Q: The target is the DUF2442 domain-containing protein from the Terrabacteria group, and the binder is an 84-residue minibinder.
Target sequence: MFEFNGIVYADTPEELLKITEAKVTGRKMMLLTFSSGEQRVFDAEILKGEVFEPLEDDTIFENFTIVHGVITWMNEEIDCAPEYMYDHSYPYSYEELA
Starting binder sequence: SRERLRELRARARAAARRMHRDADELRARGLDPSRMSARARITAPDGRVIAEITIIPDPEQPGYARVRLRLDDGVVFSRYLRLQ

Backbone model:
């Protein structure tokens, strides 16, 4: 790890997490499939702040697009990092099957 | 606000352009910039860190990077950026 021109560089790159599929399962609720194949339930109520206020409209929330593995809304005006969504999501129940 | 987020994103793009320039310097030094991530901080005039930028090259799409912006409230935004 070293610093050059005001930027800190790491010798070990961070893992790049991608969302490959998403489905709205309820009001501000999404089932996310990640590049690993793992599925998680994301409750978008955790997305707070003025930037996310349009997501209170169910039509806007449901009309998402996945762009290079990132969930976006309103023509990419609103987004959230896949890593953040993963860290604040719940395992999808698969114990009912295997 | 949306205006503030746009300004922070513009600063993130500027940092990505600096990283792109550093990538050439890294190659000249025998390093592999496609395997390196970069971090930069955005500070308020009083010195408080208000955001952190992380630029992560996409190994599956050469010439593109994931640009991540972490705000001081913990929310993390992400977009891709073409580095040309």
């Amino acid at each position: 790890m070293f610093e050059f021109n005001g930027i800190v560089y790491a010798d070990t790159p961070e893992e790049l997490l991608k969302i490959t599929e998403a489905k709205v399962t309820g009001r501000k609720m999404m089932l996310l499939t990640f590049s690993s194949g793992e599925q998680r339930v994301f409750d978008a109520e955790i997305l707070k702040g003025e930037v996310f206020e349009p997501l209170e409209d169910d039509t806007i929330f449901e009309n998402f697009t996945i762009v290079h593995g990132v969930i976006t809304w309103m023509n990419e005006e609103i987004d959230c990092a896949p890593e953040y969504m993963y860290d604040h999501s719940y395992p999808y129940s698969y114990e009912e099957l295997a | 606000s949306r205006e503030r987020l746009r300004e922070l994103r513009a600063r993130a793009r500027a940092a990505a352009r600096r990283m792109h320039r550093d990538a050439d310097e890294l190659r000249a030094r025998g390093l592999d910039p496609s395997r390196m991530s970069a971090r930069a901080r955005i500070t308020a005039p009083d010195g408080r860190v208000i955001a952190e930028i992380t630029i992560i090259p996409d190994p599956e799409q050469p010439g593109y990077a994931r640009v991540r912006l972490r705000l001081d409230d913990g929310v993390v935004f992400s977009r891709y950026l073409r580095l040309q």
Everything here, structures and binding outcomes alike, is computed; nothing has been measured in the lab. Take F77->H first. F77 sits on the binder's strand 4 and packs against the target's V51, F52 and D79. Is the interaction likely to be reinforced by the change?

A: No, the prediction leaves it about as it was, so the template is unchanged. H77 still packs on F52 and now hydrogen-bonds to D79, through both its side chain and its backbone. Those polar contacts may make up for the lost packing on V51.

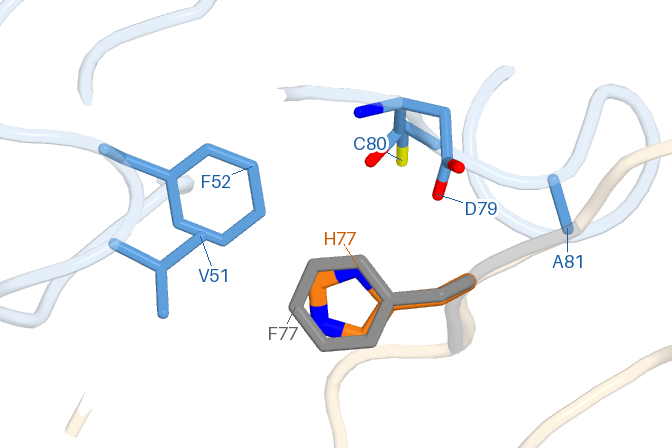
Close-up of F77->H, old side chain gray, new one orange, and the target's V51, F52, D79, C80 and A81 blue. Here and below, any dashes link polar atoms that lie close in one sampled model; the description keeps to bonds found in a majority of the models.

Q: Next, R9->Y + F77->E. On helix 1, R9 forms a salt bridge with the target's D79, while F77 packs on V51, F52 and D79. Does this variant hold on to the target more tightly?

A: Seemingly not; its predicted grip loosens a great deal, and the template stays. Neither new side chain settles into a reliable position. The pair removes a positive charge facing D79 and adds a negative one nearby, which probably hurts, but the two effects can't be separated here.

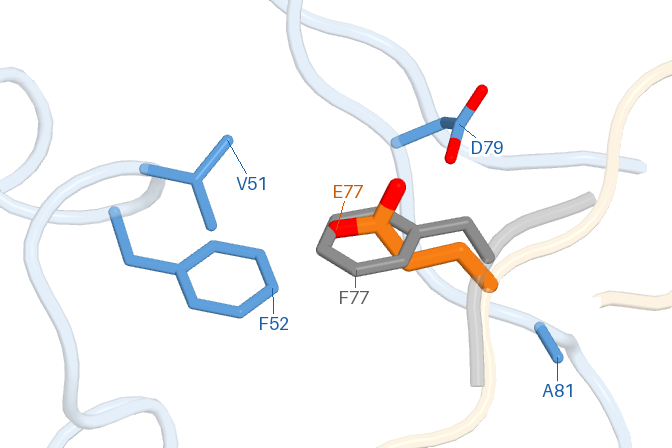
Close-up of F77->E with the target's V51, F52, D79 and A81.

Q: What happens to binding when the binder carries D58->Y? D58 is in a loop, packing on the target's L16 and forming a salt bridge with its K18.

A: Binding probably deteriorates, so D58 is kept. The tyrosine has no dependable modelled position. It also has no negative charge to offer K18, a plausible reason for the loss.

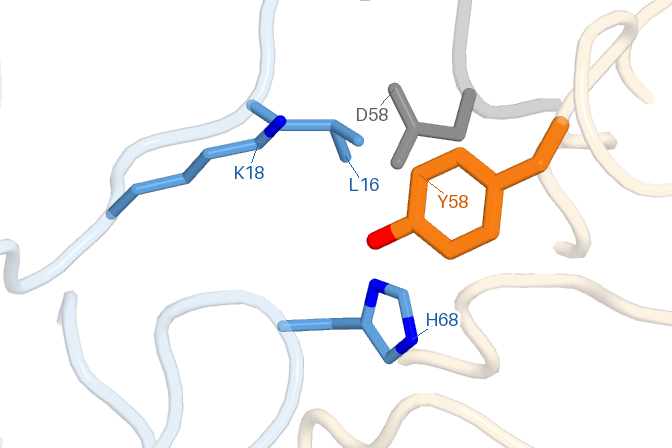
Close-up of D58->Y with the target's L16, K18 and H68.

Q: Would it be possible to say how binding shifts, if at all, with R66->T + Y80->S? R66, on strand 3, packs on the target's L16 and V70, hydrogen-bonds to the backbone of L17 and H68, and forms a salt bridge with E83. Y80, on strand 4, packs on V67 and H68.

A: It is predicted to shift downward, and the template stands. T66 keeps only the L16 packing, and S80 only the H68 packing. Both replacements are smaller and reach less of the target, which likely matters, though the variant doesn't show which one costs more.

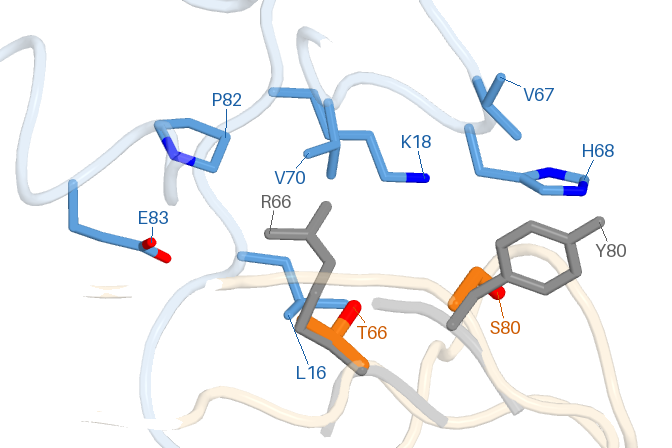
Close-up of R66->T + Y80->S with the target's L16, K18, V67, H68, V70, P82 and E83.

Q: Evaluate the effect of R9->F alone on affinity. The residue replaced is the helix 1 arginine that pairs with the target's D79.

A: Predicted affinity decreases, so R9 remains. F9 only grazes D79, and the binder's L5 loses its packing on V51. An uncharged ring can't replace the salt bridge, which is the likeliest reason.

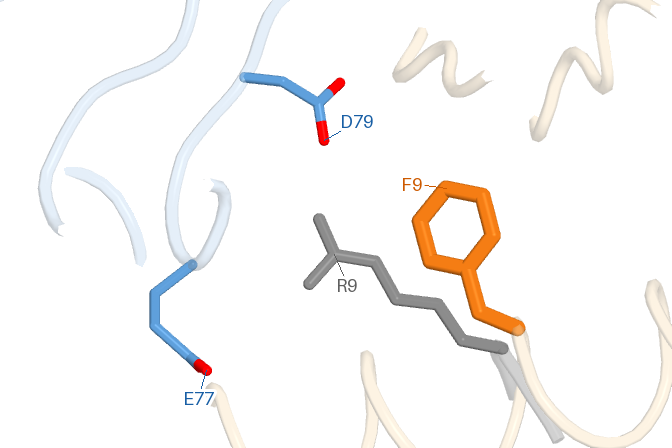
Close-up of R9->F with the target's E77 and D79.

Q: Is R39->Y something I'd regret ordering, binding-wise? R39 is on strand 1, where its backbone pairs with that of the target's V8; its side chain has no listed contact.

A: No, by the prediction it improves binding, and Y39 joins the template. The backbone pairing survives, and the tyrosine adds packing on V8 and E14 plus a hydrogen bond to E14. Nearby, S37 now hydrogen-bonds to E14's backbone, and L26 packs on F4. A side chain both aromatic and polar seems to suit this spot.

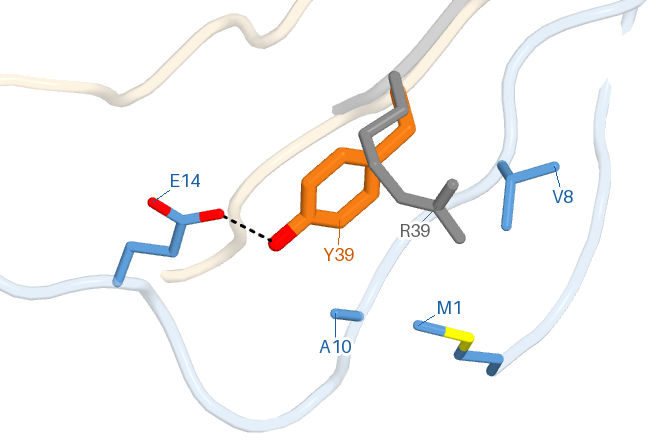
Close-up of R39->Y with the target's M1, V8, A10 and E14.

Q: On that new template, is the interaction likely to be reinforced by E25->S + I56->K? E25, on helix 1, packs on the target's F4; I56, on strand 2, packs on E14 and L16.

A: No, it is likely undermined, and neither substitution is kept. Both new residues touch the same target residues as before, but R66 loses its packing on V70. The contacts don't clearly explain the drop, nor show which substitution is responsible.

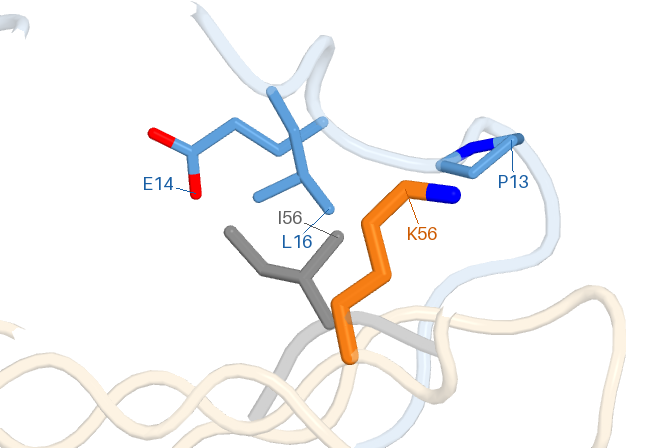
Close-up of I56->K with the target's P13, E14 and L16.

Q: Back to the loop: does the D58->T variant hold on more tightly? D58 still packs on the target's L16 and pairs with K18.

A: Seemingly not; the predicted grip loosens greatly, and D58 stays. T58 makes no lasting contact with the target. Elsewhere, L5 loses V51, V75 loses F52, and V76 loses its backbone pairing with A81. Like tyrosine, threonine lacks the charge that faces K18, which may be part of the cause.

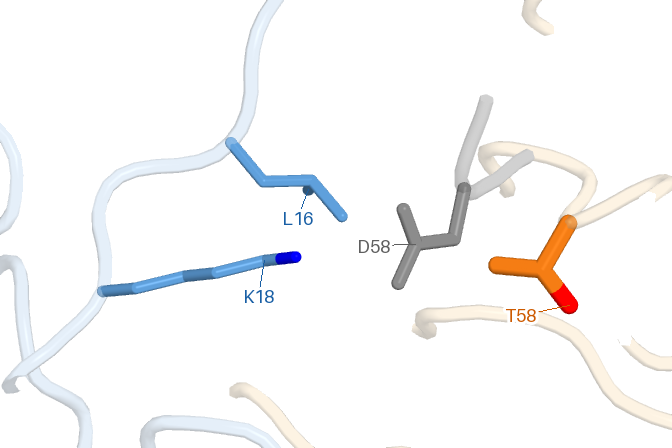
Close-up of D58->T with the target's L16 and K18.

Q: What happens to binding when the binder carries M19->Y? M19 is on helix 1 and packs on the target's Y9.

A: Binding probably deteriorates badly, and M19 is retained. Y19 still packs on Y9, so the local contact doesn't account for it. Other contacts do go: L5 with V51, Y39 with V8, and E60's salt bridge with K18.

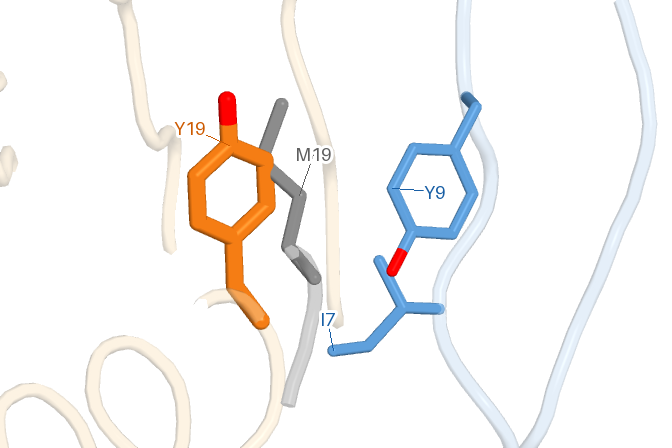
Close-up of M19->Y with the target's I7 and Y9.

Q: How does predicted binding shift, if at all, with T54->R? T54, on strand 2, only brushes the target's E14.

A: Sharply downward, so T54 stays. R54 does gain packing and a salt bridge with E14, but the hydrogen bonds from Y39 to E14 and from S37 to its backbone disappear. The large, charged newcomer may be competing for a residue already in use.

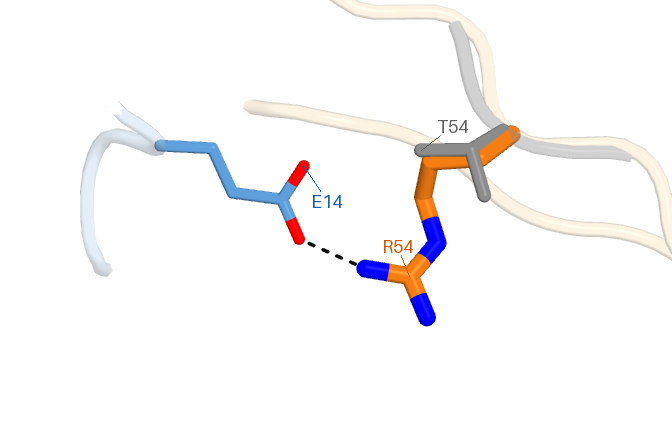
Close-up of T54->R with the target's E14.

Q: Evaluate the effect of V76->E on affinity. V76 is on strand 4, where its backbone pairs with the target's A81 and its side chain packs on A81 and Y84.

A: Predicted affinity increases, and E76 enters the template. The backbone pairing and the Y84 packing remain, while R68 newly packs on A81. Yet E76 sits near the like-charged E83, and D58 and E60 both lose their salt bridges with K18. The contacts don't explain the gain.

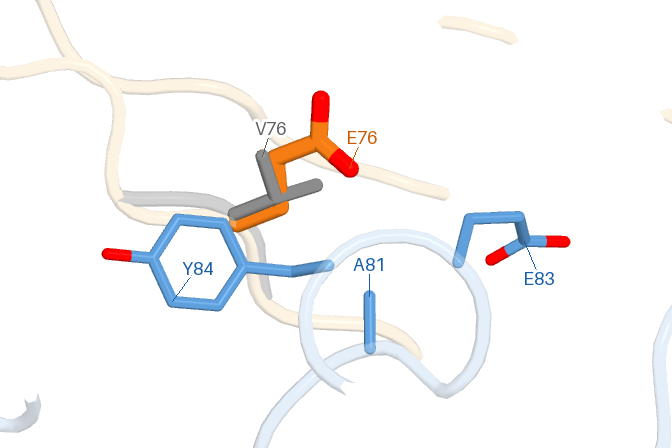
Close-up of V76->E with the target's A81, E83 and Y84.

Q: Would I regret ordering R18->M, binding-wise? R18 is on helix 1 and packs on the target's I7.

A: Probably; binding is predicted to get worse, and R18 stays. M18 packs on both N5 and I7, so the site itself looks no poorer. However, L26 and R29 lose packing on F4, and M36 loses F2, which may contribute.

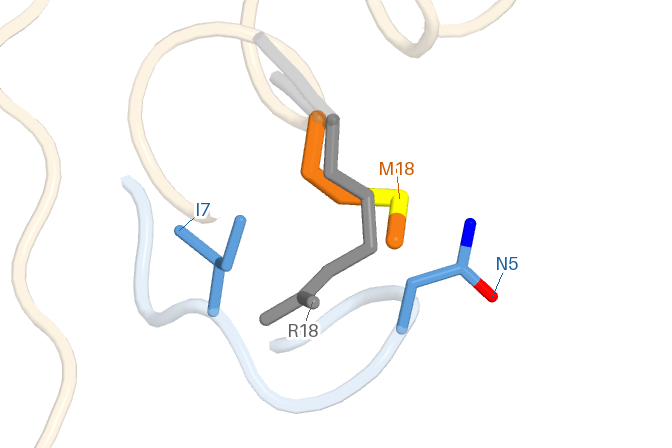
Close-up of R18->M with the target's N5 and I7.

Q: Is the interaction likely to be reinforced by Y39->H? Y39 pairs with V8 through its backbone, packs on V8, and hydrogen-bonds to E14.

A: No, it is likely undermined, so the tyrosine stays. H39 keeps only the backbone pairing. Losing the side chain's contacts with V8 and E14 is the probable reason.

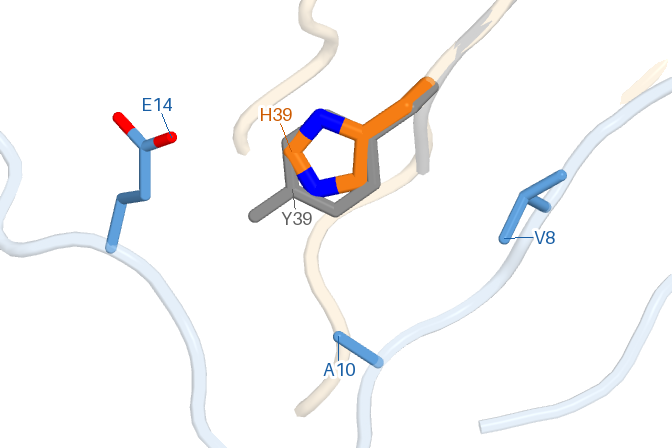
Close-up of Y39->H with the target's V8, A10 and E14.

Q: Does the M19->Y + S78->A variant hold on more tightly? M19 packs on the target's Y9. S78, on strand 4, packs on A81 and hydrogen-bonds to D79 through its backbone.

A: Seemingly yes, by the prediction, and both substitutions join the template. Y19 still packs on Y9; A78 keeps the old contacts and adds packing on V70. The smaller, nonpolar alanine may suit that surface. M19->Y fared badly alone on an earlier template, before E76 was present, and S78->A wasn't tried by itself, so the credit can't be assigned.

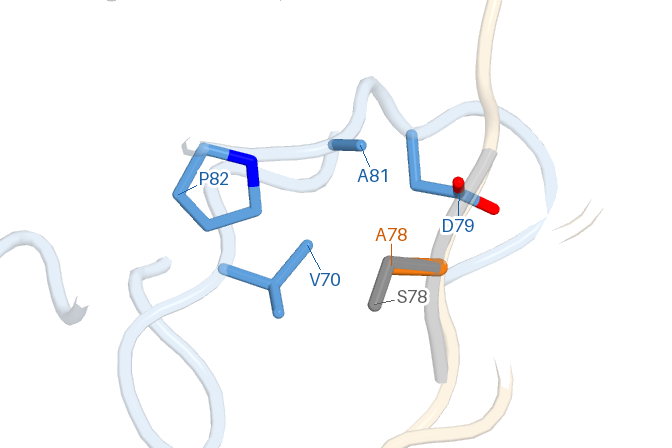
Close-up of S78->A with the target's V70, D79, A81 and P82.

Q: What happens to binding with V75->M? V75, on strand 4, packs on the target's F52.

A: Binding probably stays level, and V75 is kept. The longer methionine also reaches L47 and Y84, but that extra contact brings no predicted benefit.

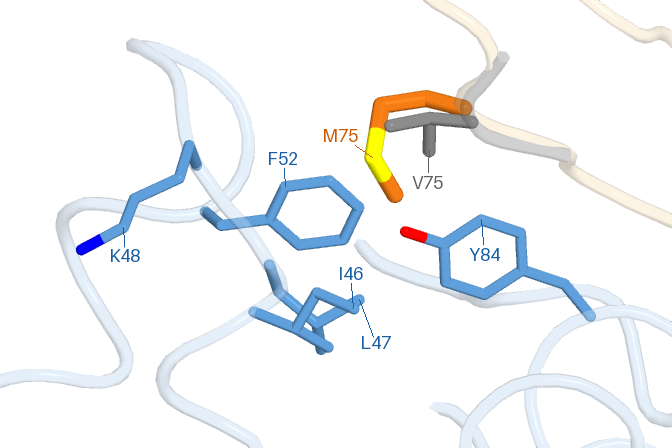
Close-up of V75->M with the target's I46, L47, K48, F52 and Y84.

Q: And how does binding shift, if at all, with R35->K? R35 is in a loop, just grazing the target's D11 and P13.

A: It isn't predicted to shift, and R35 stays. K35 grazes the same two residues and carries the same positive charge, so little changes.

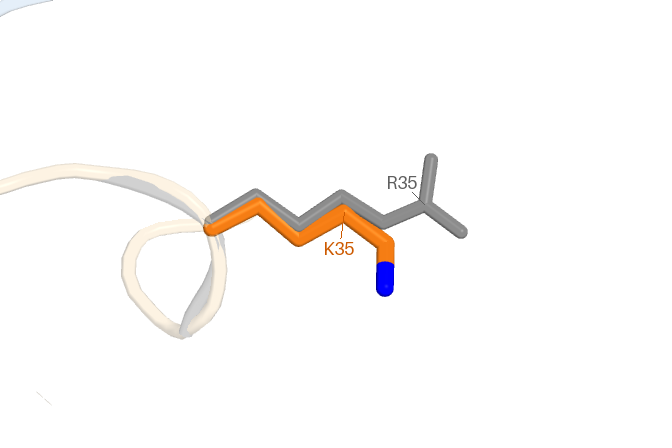
Close-up of R35->K, with no target residue near enough to be drawn.

Q: Evaluate the effect of F77->W on affinity. F77 still packs on the target's V51, F52 and D79.

A: Predicted affinity decreases severely, so F77 remains. W77 keeps all three contacts and adds I78, so the contacts don't show the problem. Tryptophan's greater bulk may simply fit poorly.

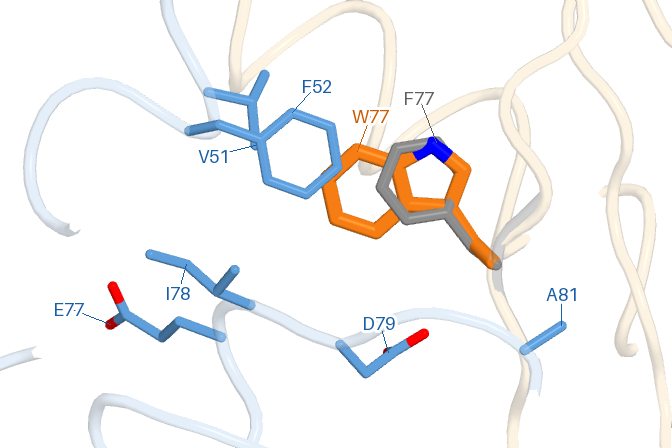
Close-up of F77->W with the target's V51, F52, E77, I78, D79 and A81.

Q: Is E25->A something I'd regret, binding-wise? E25 packs on the target's F4 from helix 1.

A: Not really; predicted binding is essentially unchanged, and E25 stays in the template. A25 still packs on F4, so the glutamate's charge seems to matter little here.

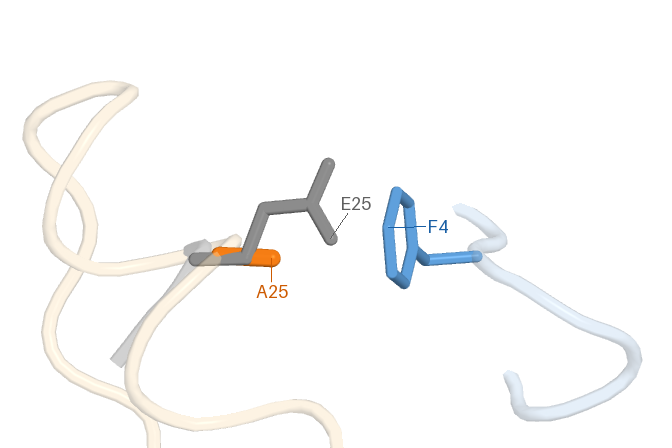
Close-up of E25->A with the target's F4.

Q: Which design finishes as the best, then?

A: The template carrying R39->Y, V76->E, M19->Y and S78->A, predicted to bind far better than the start.
Final binder sequence: SRERLRELRARARAAARRYHRDADELRARGLDPSRMSAYARITAPDGRVIAEITIIPDPEQPGYARVRLRLDDGVEFARYLRLQ

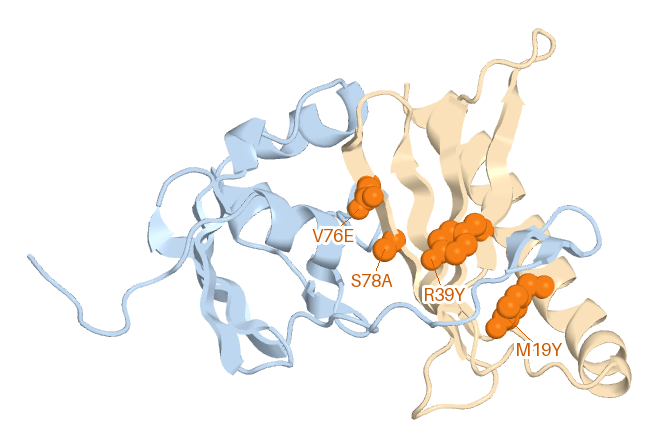
The whole final complex, target pale blue and binder pale orange, with the side chains that differ from the start as orange spheres.

Q: What does this target want from a binder?

A: The predictions favor a positive charge at 9, facing the target's D79: phenylalanine there does worse. Position 77 favors a ring of moderate size, with phenylalanine and histidine about equal and tryptophan far worse; glutamate failed only alongside R9->Y, so its own cost is unknown.

Position 39 favors tyrosine over both arginine and histidine, using V8 and E14. Leave E14 free for it: arginine at 54 is predicted to hurt. Position 58 favors aspartate over tyrosine or threonine, although its salt bridge with K18 is absent from the final complex, so that bridge can't be the whole story.

Arginine is favored over methionine at 18. At 66, the long, charged arginine reaches L16, L17, H68 and E83, but its replacement was tested only together with Y80->S. Lysine at 56 is likewise suspect rather than proven harmful.

Glutamate at 76 is favored without a clear reason, and Y19 with A78 only as a pair. Positions 25, 35 and 75 tolerate the single changes tried. Above all, an added contact is no guarantee of stronger predicted binding: T54->R and F77->W both gain contacts and fall far behind.